Tuning a helical minibinder against an HD phosphohydrolase

The starting design was a 90-residue minibinder that laid its third and fourth helices across a largely helical face of its target, the HD region of a metal-dependent phosphohydrolase from Hyphomicrobiales. All structures and changes in binding described here came from computation, not from experiment.

Target sequence: MTMTLGKAIALAAAAHRDETDSKSGEAYMLHVMRVVLAVRGGKERIVAALHDVVEHVEGWSFERLASEGCDAETVAAVDALTRRDGEAYLDFAKRAAANALARPVKIADLRDNLAAVLEHEPEETREEKARKYREALSLIGAAED

Starting binder: MSRREREFERYARIIDALIEFMYESGLIDERQYRRAKRKLRKRARRGRVTENSLVDFFVGAAPLYSPDDEEYDRRLERFMRRMMRLIRRR

Predicted starting complex, target first:
């Protein structure tokens, strides 16, 4: 039984059902869908759909990803995209970017978060919050100009 | 009509268009289509059609199984792009 893009999106939609994106106030699933659409490979899109289910949603684990049909490469990529307890944010960005399948998803994720901050964050805190994402993008060699 | 009522009506139209597109694209079958339309009508009567209603219709109407098939994935991608465009329009 193999994980498919349609199944991954359906599982992600169910997992994030009531979750709100704190940056935009919109359904979190809209962030997830933008990340999916920003990457091009079939496995990259599956990873993008599932990239936050383990981090954000009780009842999701790497073992569950495998049981739902993710291959080992996909599970490792989602794992690389899941922040560890006590991990510094920039160390996390480096680790995610070092996994070949996770890297384009991490870049897309950072870019979507940056765009959301620039669009929705009050002027007083906008640059401070945007700096985090810009620094991560720069560190992993994906800075925008 | 209030701002909230206009927003509910907008989302109802978006969801209706997406249900039609999913059915025409083969992403859902006739039973799923009828169920999705009934659910939309019920929520529209209550004035409670929101972004979360969109997610709910996706979960309830979209197939839990999809073939490992590039053509199906392309149809799904076109659906997602259409949805994101409709949501952006205010």
């Amino acid at each position: 039984m193999t994980m498919t893009l349609g199944k991954a999106i359906a599982l992600a939609a169910a997992a994030h059902r009531d979750e709100t994106d704190s940056k935009s106030g919109e359904a979190y699933m809209l962030h997830v869908m933008r990340v999916v659409l920003a990457v091009r490979g079939g496995k990259e899109r599956i990873v993008a759909a599932l990239h936050d289910v383990v981090e954000h949603v009780e009842g999701w684990s790497f073992e569950r990803l495998a049981s739902e049909g993710c291959d080992a490469e996909t599970v490792a990529a989602v794992d690389a995209l899941t922040r560890r307890d006590g991990e510094a944010y920039l160390d996390f960005a480096k680790r995610a970017a070092a996994n070949a399948l996770a890297r384009p998803v991490k870049i897309a994720d950072l870019r979507d978060n940056l765009a959301a901050v620039l669009e929705h964050e009050p002027e007083e805190t906008r640059e401070e919050k945007a700096r985090k994402y810009r620094e991560a993008l720069s560190l992993i060699g994906a800075a925008e100009d | 009509m209030s701002r909230r009522e206009r927003e509910f009506e907008r989302y109802a139209r978006i969801i209706d268009a997406l249900i039609e597109f999913m059915y025409e694209s083969g992403l859902i079958d006739e039973r799923q289509y009828r169920r999705a339309k009934r659910k939309l009508r019920k929520r529209a009567r209550r004035g409670r059609v929101t972004e979360n209603s969109l997610v709910d219709f996706f979960v309830g109407a979209a197939p839990l199984y999809s073939p490992d098939d590039e053509e199906y994935d392309r149809r799904l991608e076109r659906f997602m792009r259409r949805m994101m465009r409709l949501i952006r329009r205010r």

The binder's helix 3 ran over the target's Ile9, Ala13, Ala14, Met29 and Met33, while helix 4 stretched from target Leu5 past Leu37 to Leu30. Salt bridges joined binder Asp56 to target Arg17 and binder Glu77 to target Arg45. Each variant was made by substituting binder residues in the best design so far, the incumbent.

The first variant, F58E, replaced a helix 3 phenylalanine that rested on the target's Ile9 and Met33. Against the incumbent, it likely lost on binding by a wide margin. No reliable bound arrangement emerged, probably because burying a carboxylate among hydrophobic side chains is costly.

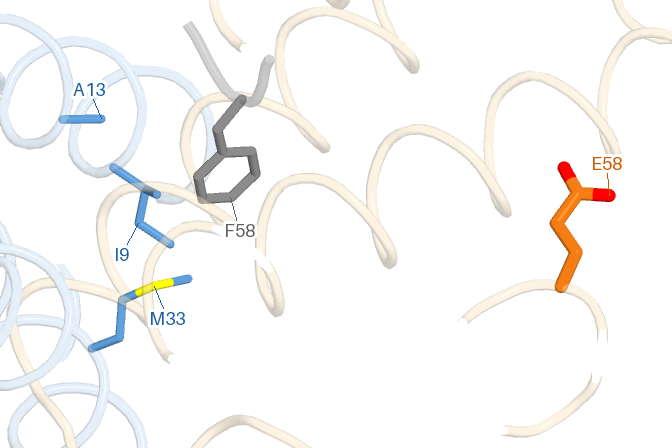
F58E on the earlier pose, with the old side chain gray, the new one orange, and target Ile9, Ala13 and Met33 blue. In every panel, a dashed line is a polar contact in that particular model; the text goes by what most predictions agree on, which may be fewer bonds.

N52S and F58L changed that same phenylalanine and a helix 3 asparagine that grazed target Ala27. Relative to the incumbent, they made the predicted interaction stronger, and both were kept. Ser52 had no steady partner, and Leu58 only brushed target Ala13 and Met29. Binder Val59 gained target Arg17, while binder Met84 lost target Leu30. A smaller hydrophobe may have let helix 3 settle differently, though neither substitution was tested alone.

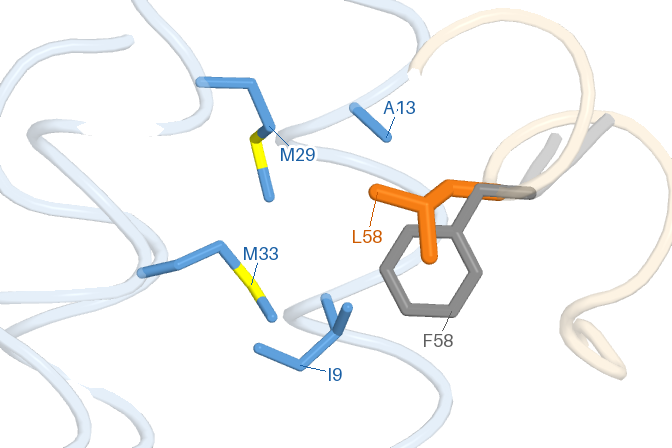
F58L beside target Ile9, Ala13, Met29 and Met33.

L54H, L58I and L76M altered three leucines: Leu54 and Leu58 in helix 3, which skimmed target Leu30 and the Ala13/Met29 patch respectively, and Leu76 in helix 4, which lay on target Leu5. With these in place, predicted binding fell sharply. The binder could not be placed with confidence. The polar histidine, branched isoleucine or flexible methionine could each have disturbed the fit.

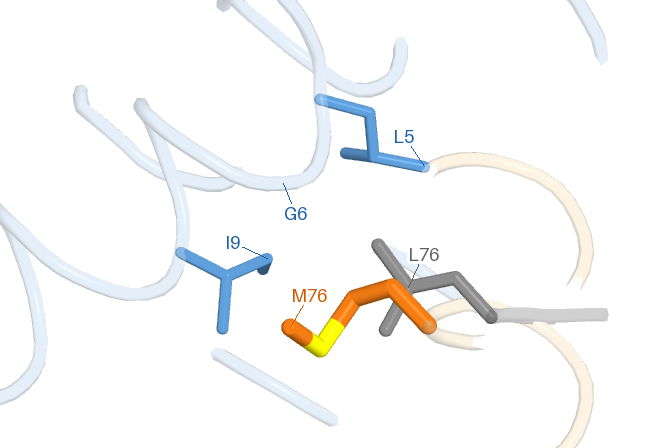
L76M near target Leu5, Gly6 and Ile9.

E51A, V59H and R89E came together. In helix 3, Glu51 touched target Glu26, Ala27 and Leu30 and hydrogen-bonded to the Ala27 backbone, while Val59 covered target Ala13, Ala14 and Arg17. Arg89, in the tail, had no lasting contact. The trio likely lost heavily to the incumbent on binding and gave no dependable pose. Removing the hydrogen bond or crowding the alanines with a ring might explain this.

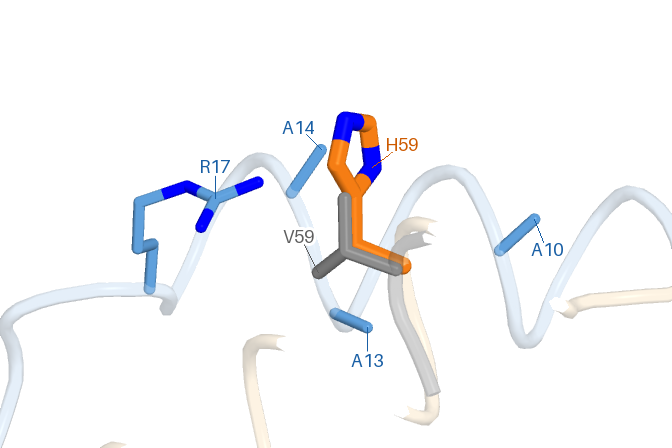
V59H among target Ala10, Ala13, Ala14 and Arg17.

E51D, S66Q and M80I shortened that glutamate, replaced a loop serine hydrogen-bonded to target Thr4, and changed a helix 4 methionine spanning target Ile9, Met33, Val36 and Leu37. They made the modelled interaction much weaker. Asp51 held only target Ala27, Gln66 had no stable partner, and Ile80 reached only target Met33 and Leu37. Contact thinned at every edited site, so the cost may have been shared.

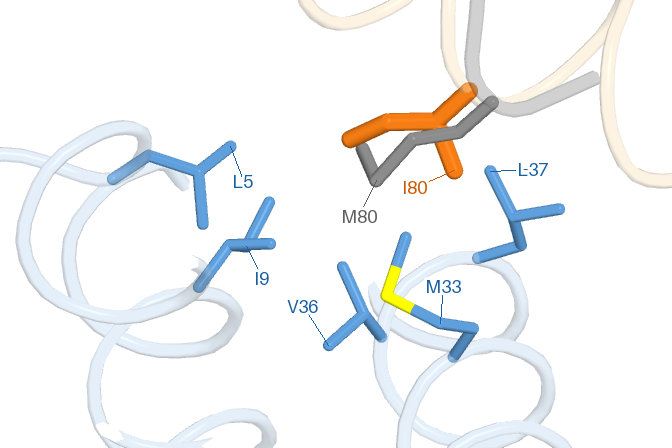
M80I with target Leu5, Ile9, Met33, Val36 and Leu37.

M83Y swapped a helix 4 methionine that leaned on target Met33. With tyrosine in place, computed binding fell steeply. No convincing complex formed, suggesting that a rigid ring with a polar tip suited this spot less well than a pliable, nonpolar chain.

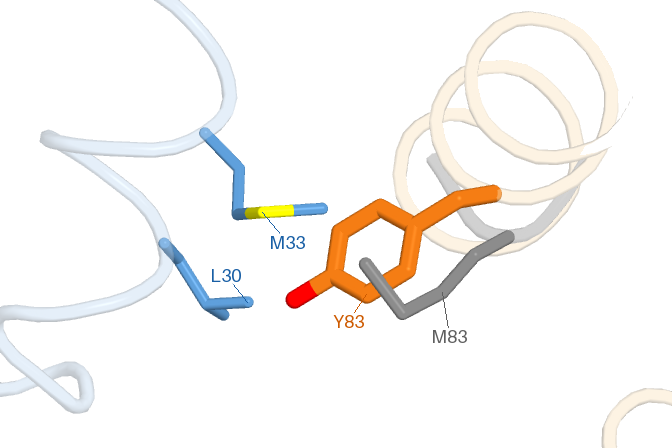
M83Y overlaid on the earlier pose, by target Leu30 and Met33.

E51K, D73S and E77R removed three binder acids: Glu51 near target Glu26, and in helix 4, Asp73 against target Leu5 and Glu77 paired with target Arg45. Against the incumbent, the set likely lost badly on binding, and its placement was uncertain. Lysine might have complemented target Glu26, but an arginine facing target Arg45 would plausibly turn attraction into repulsion.

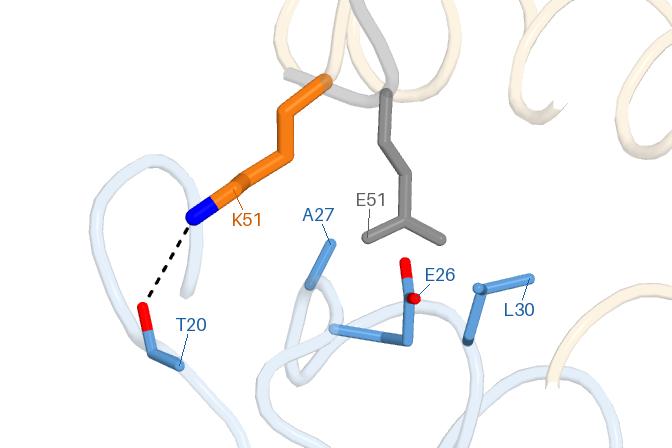
E51K near target Thr20, Glu26, Ala27 and Leu30.

S66A removed just the loop hydroxyl that bonded to target Thr4. Relative to the incumbent, it made the predicted interaction weaker. Alanine merely grazed the threonine, so the missing hydrogen bond was the likely cause.

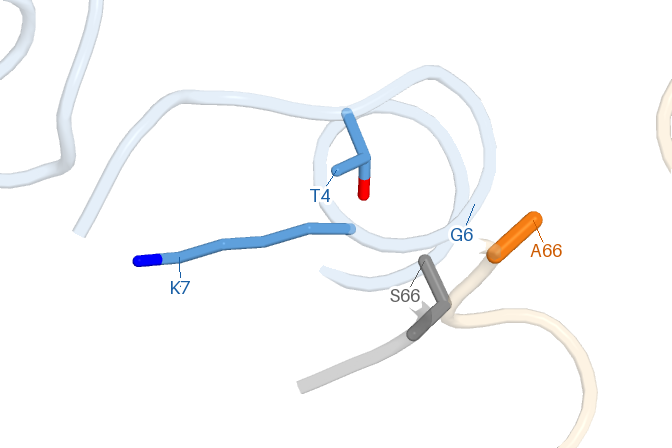
S66A beside target Thr4, Gly6 and Lys7.

I87V trimmed an isoleucine near the end of helix 4 that sat on target Leu30. With valine in place, predicted binding rose, and this variant became the incumbent. Val87 scarcely reached that leucine, but binder Met84 regained its contact with it. The shorter side chain may have made room for its neighbor one turn away.

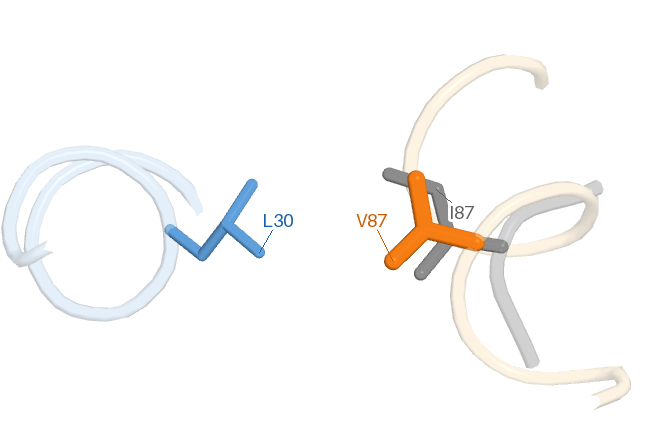
I87V next to target Leu30.

D73E lengthened the helix 4 aspartate lying against target Leu5. It likely lost to the incumbent on binding. Glu73 found no steady contact, and binder Ser66 lost its hydrogen bond to target Thr4. Since the charge was unchanged, the extra length probably unsettled this end of the interface.

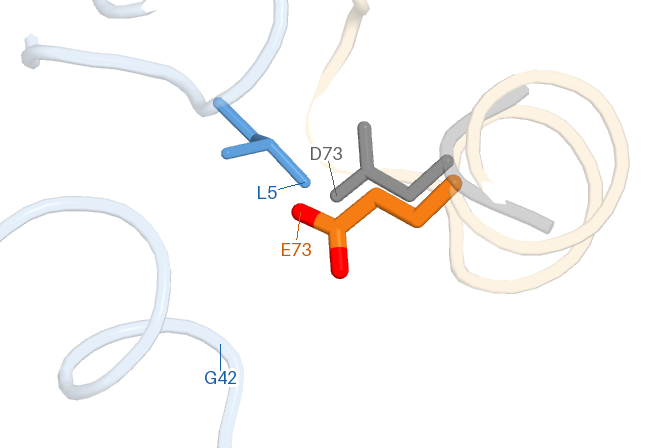
D73E with target Leu5 and Gly42.

R81Y replaced a helix 4 arginine that touched target Leu37 and sat near the similarly charged target Arg45. It made the computed interaction far weaker. Tyr81 still met target Leu37, now joined by binder Met84, but binder Ser66 and Asp73 let go of target Thr4 and Leu5. A shift in the binder's seating may have outweighed any relief from repulsion.

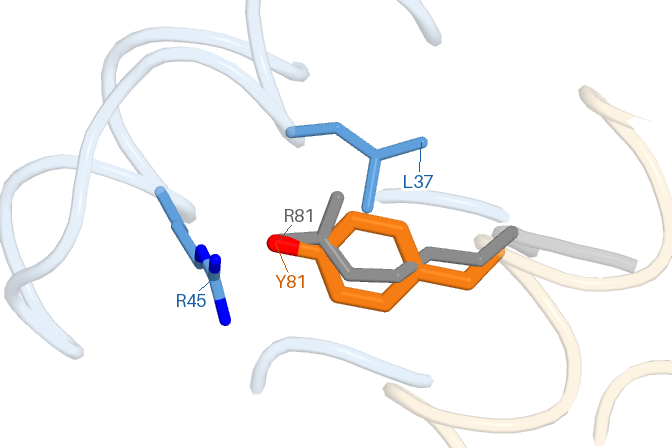
R81Y beside target Leu37 and Arg45.

V55L and E77K enlarged a helix 3 valine nestled among target Ala13, Arg17 and Met29, and reversed the charge paired with target Arg45. With both in place, predicted binding plunged. There was no trustworthy pose to inspect, though crowding and a broken salt bridge were both plausible causes.

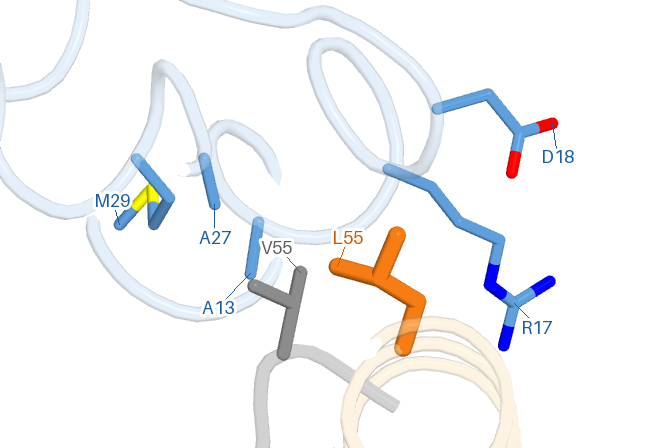
V55L on the earlier pose, among target Ala13, Arg17, Asp18, Ala27 and Met29.

K42A, Y72S and M84L combined two sites without steady target contact, in helices 2 and 4, with a helix 4 methionine lying on target Leu30 and Arg34. Against the incumbent, they likely won on binding, and all three were carried forward. Leu84 kept those partners and added target Met33, while binder Leu58 settled onto target Ile9, Ala13 and Met29. Binder Glu51, Val59 and Met80 gave up target Leu30, Arg17 and Val36, respectively. Tighter central packing may explain the gain, but no single substitution can claim it.

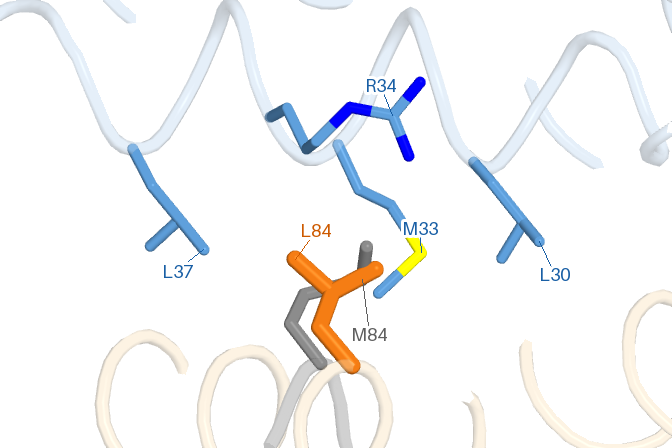
M84L with target Leu30, Met33, Arg34 and Leu37.

Y33F and S66A took the hydroxyls from a helix 2 tyrosine with no regular target partner and from the loop serine, now hydrogen-bonded to target Thr4 and the Gly6 backbone. They made the predicted interaction much weaker. Neither new residue engaged the target. Binder Val55, Leu58 and Ala62 lost target Met29, Met33 and Gly6, respectively, although other contacts appeared. Freeing the loop may have let helix 3 slip, and Y33F could have contributed.

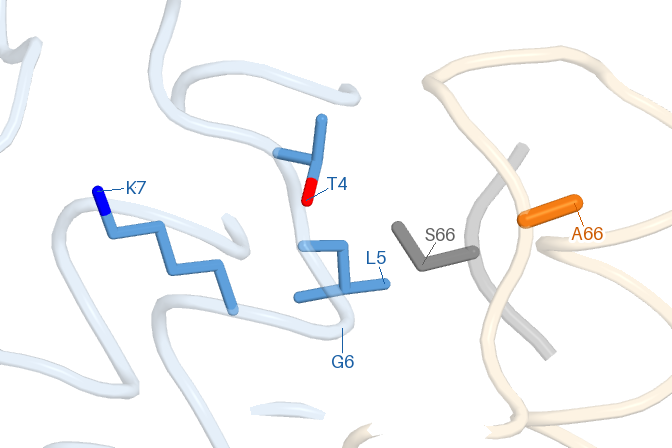
S66A near target Thr4, Leu5, Gly6 and Lys7.

M80F put a ring where the helix 4 methionine met target Ile9, Met33 and Leu37. With it in place, modelled binding dropped a long way. Phe80 kept the same partners, but binder Val55 lost target Met29, and binder Leu58 lost target Ile9 and Ala13. The added bulk probably propped the neighboring helix away from the surface.

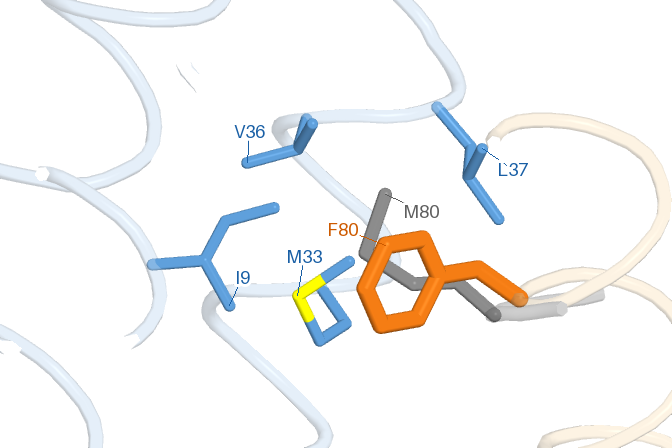
M80F among target Ile9, Met33, Val36 and Leu37.

L84W enlarged the leucine seated on target Leu30, Met33 and Arg34. Against the incumbent, it likely lost a great deal of binding. No clear docking position emerged, perhaps because the indole was too large for a site that accepted methionine and leucine.

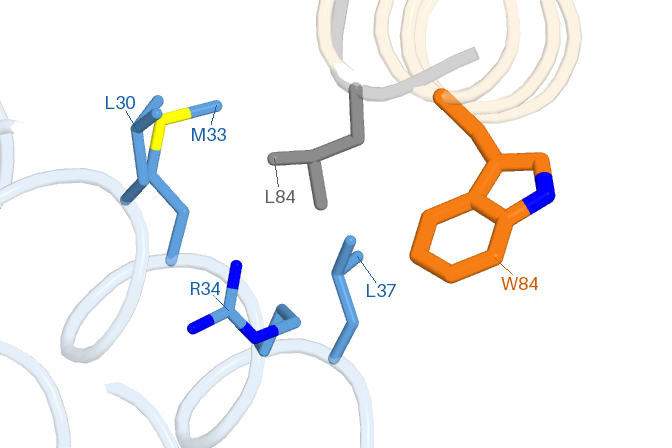
L84W overlaid on the earlier pose, by target Leu30, Met33, Arg34 and Leu37.

Y23R and V59H changed a helix 1 tyrosine without lasting target contact and the valine covering target Ala13 and Ala14. They made the expected interaction far weaker. Arg23 stayed unengaged, His59 lay on target Ala10 instead, and binder Met80 gained target Val36, while binder Asp73 and Glu77 lost target Leu5 and Leu37. Histidine may have fitted poorly over the alanines, though its effect was not isolated.

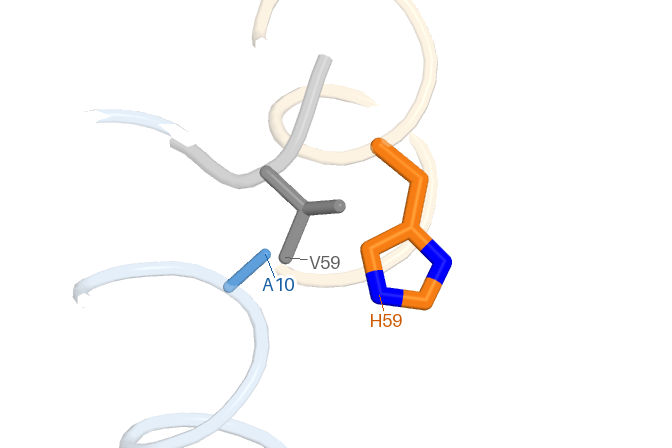
V59H by target Ala10, with the old binder laid onto the new pose.

M83E placed an acid where the helix 4 methionine touched target Met33. With it in place, predicted binding fell drastically, leaving no well-defined complex. Glutamate is about as long as methionine, so charge against a nonpolar surface was the likelier problem.

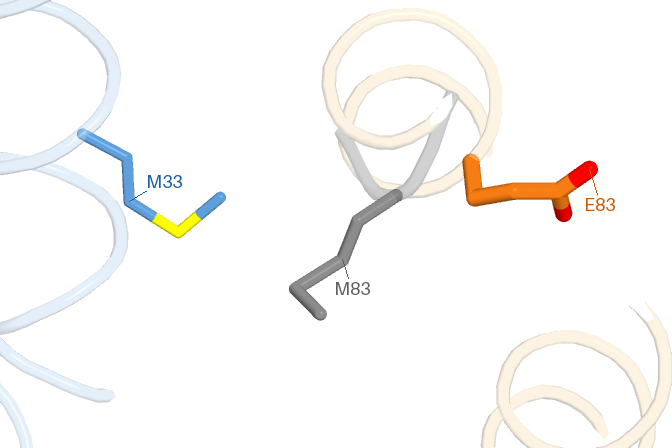
M83E on the earlier pose, next to target Met33.

R43A and S66A removed a helix 2 arginine with no stable target partner and the serine bonded to target Thr4 and Gly6. The pair likely lost to the incumbent on binding by a large margin. Neither alanine held the target, binder Ala62 left target Gly6 and Ile9, and binder Val55 left target Met29. This again suggested that the serine steadied helix 3, although R43A may have added to the loss.

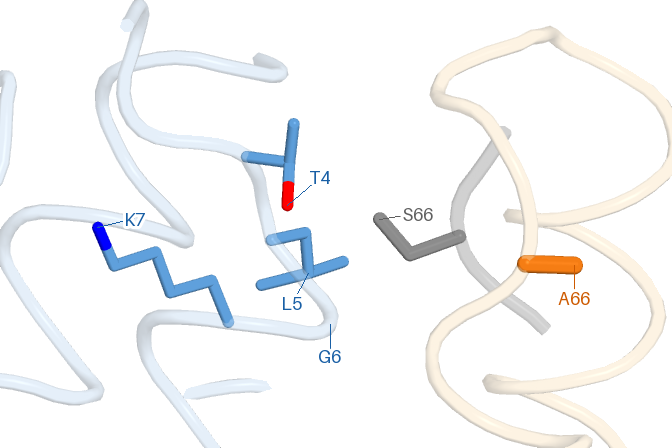
S66A with target Thr4, Leu5, Gly6 and Lys7.

The best design overall carried K42A, N52S, F58L, Y72S, M84L and I87V. It had a confidently modelled interface and was predicted to bind far better than the starting design.

Final binder: MSRREREFERYARIIDALIEFMYESGLIDERQYRRAKRKLRARARRGRVTESSLVDFLVGAAPLYSPDDEESDRRLERFMRRMLRLVRRR

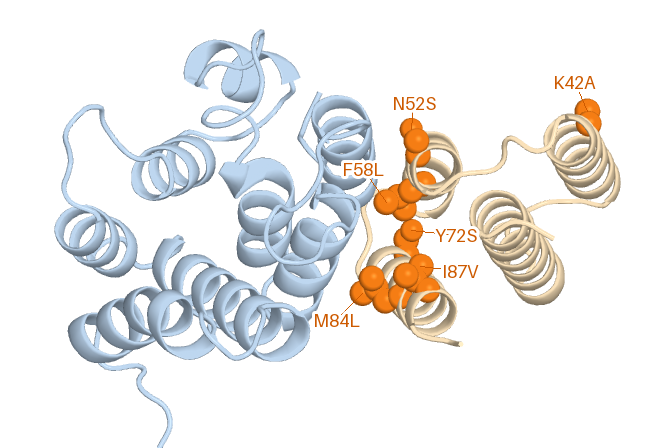
The final complex, with the target pale blue, the binder pale orange, and side chains that differ from the start as orange spheres.

For this target, the predictions favored medium-sized, nonaromatic hydrophobes at the center of the interface. Binder Leu58, Met80, Met83 and Leu84 surrounded target Met33 and between them reached target Ile9, Met29, Leu30 and Leu37. Compact valines at binder positions 55 and 59 covered the patch around target Ala13, and valine was preferred to isoleucine at 87.

Around that center, the predictions favored a serine at binder position 66 to bond with target Thr4 and Gly6, a short aspartate at 73 beside target Leu5, and arginine over tyrosine at 81. The best design also paired binder Glu51, Ser52, Asp56 and Glu77 with the target's Ala27 backbone, Asp18, Arg17 and Arg45, respectively, though none of these was tested alone.

The clearest things to avoid were acids at binder positions 58 and 83, aromatic rings at 80, 81, 83 and 84, and loss of the hydroxyl at 66. Histidine at 59 and positive charge at 77 also looked unfavorable, but appeared only alongside other substitutions. Overall, the predictions rewarded side chains that let both helices lie close to the target at once.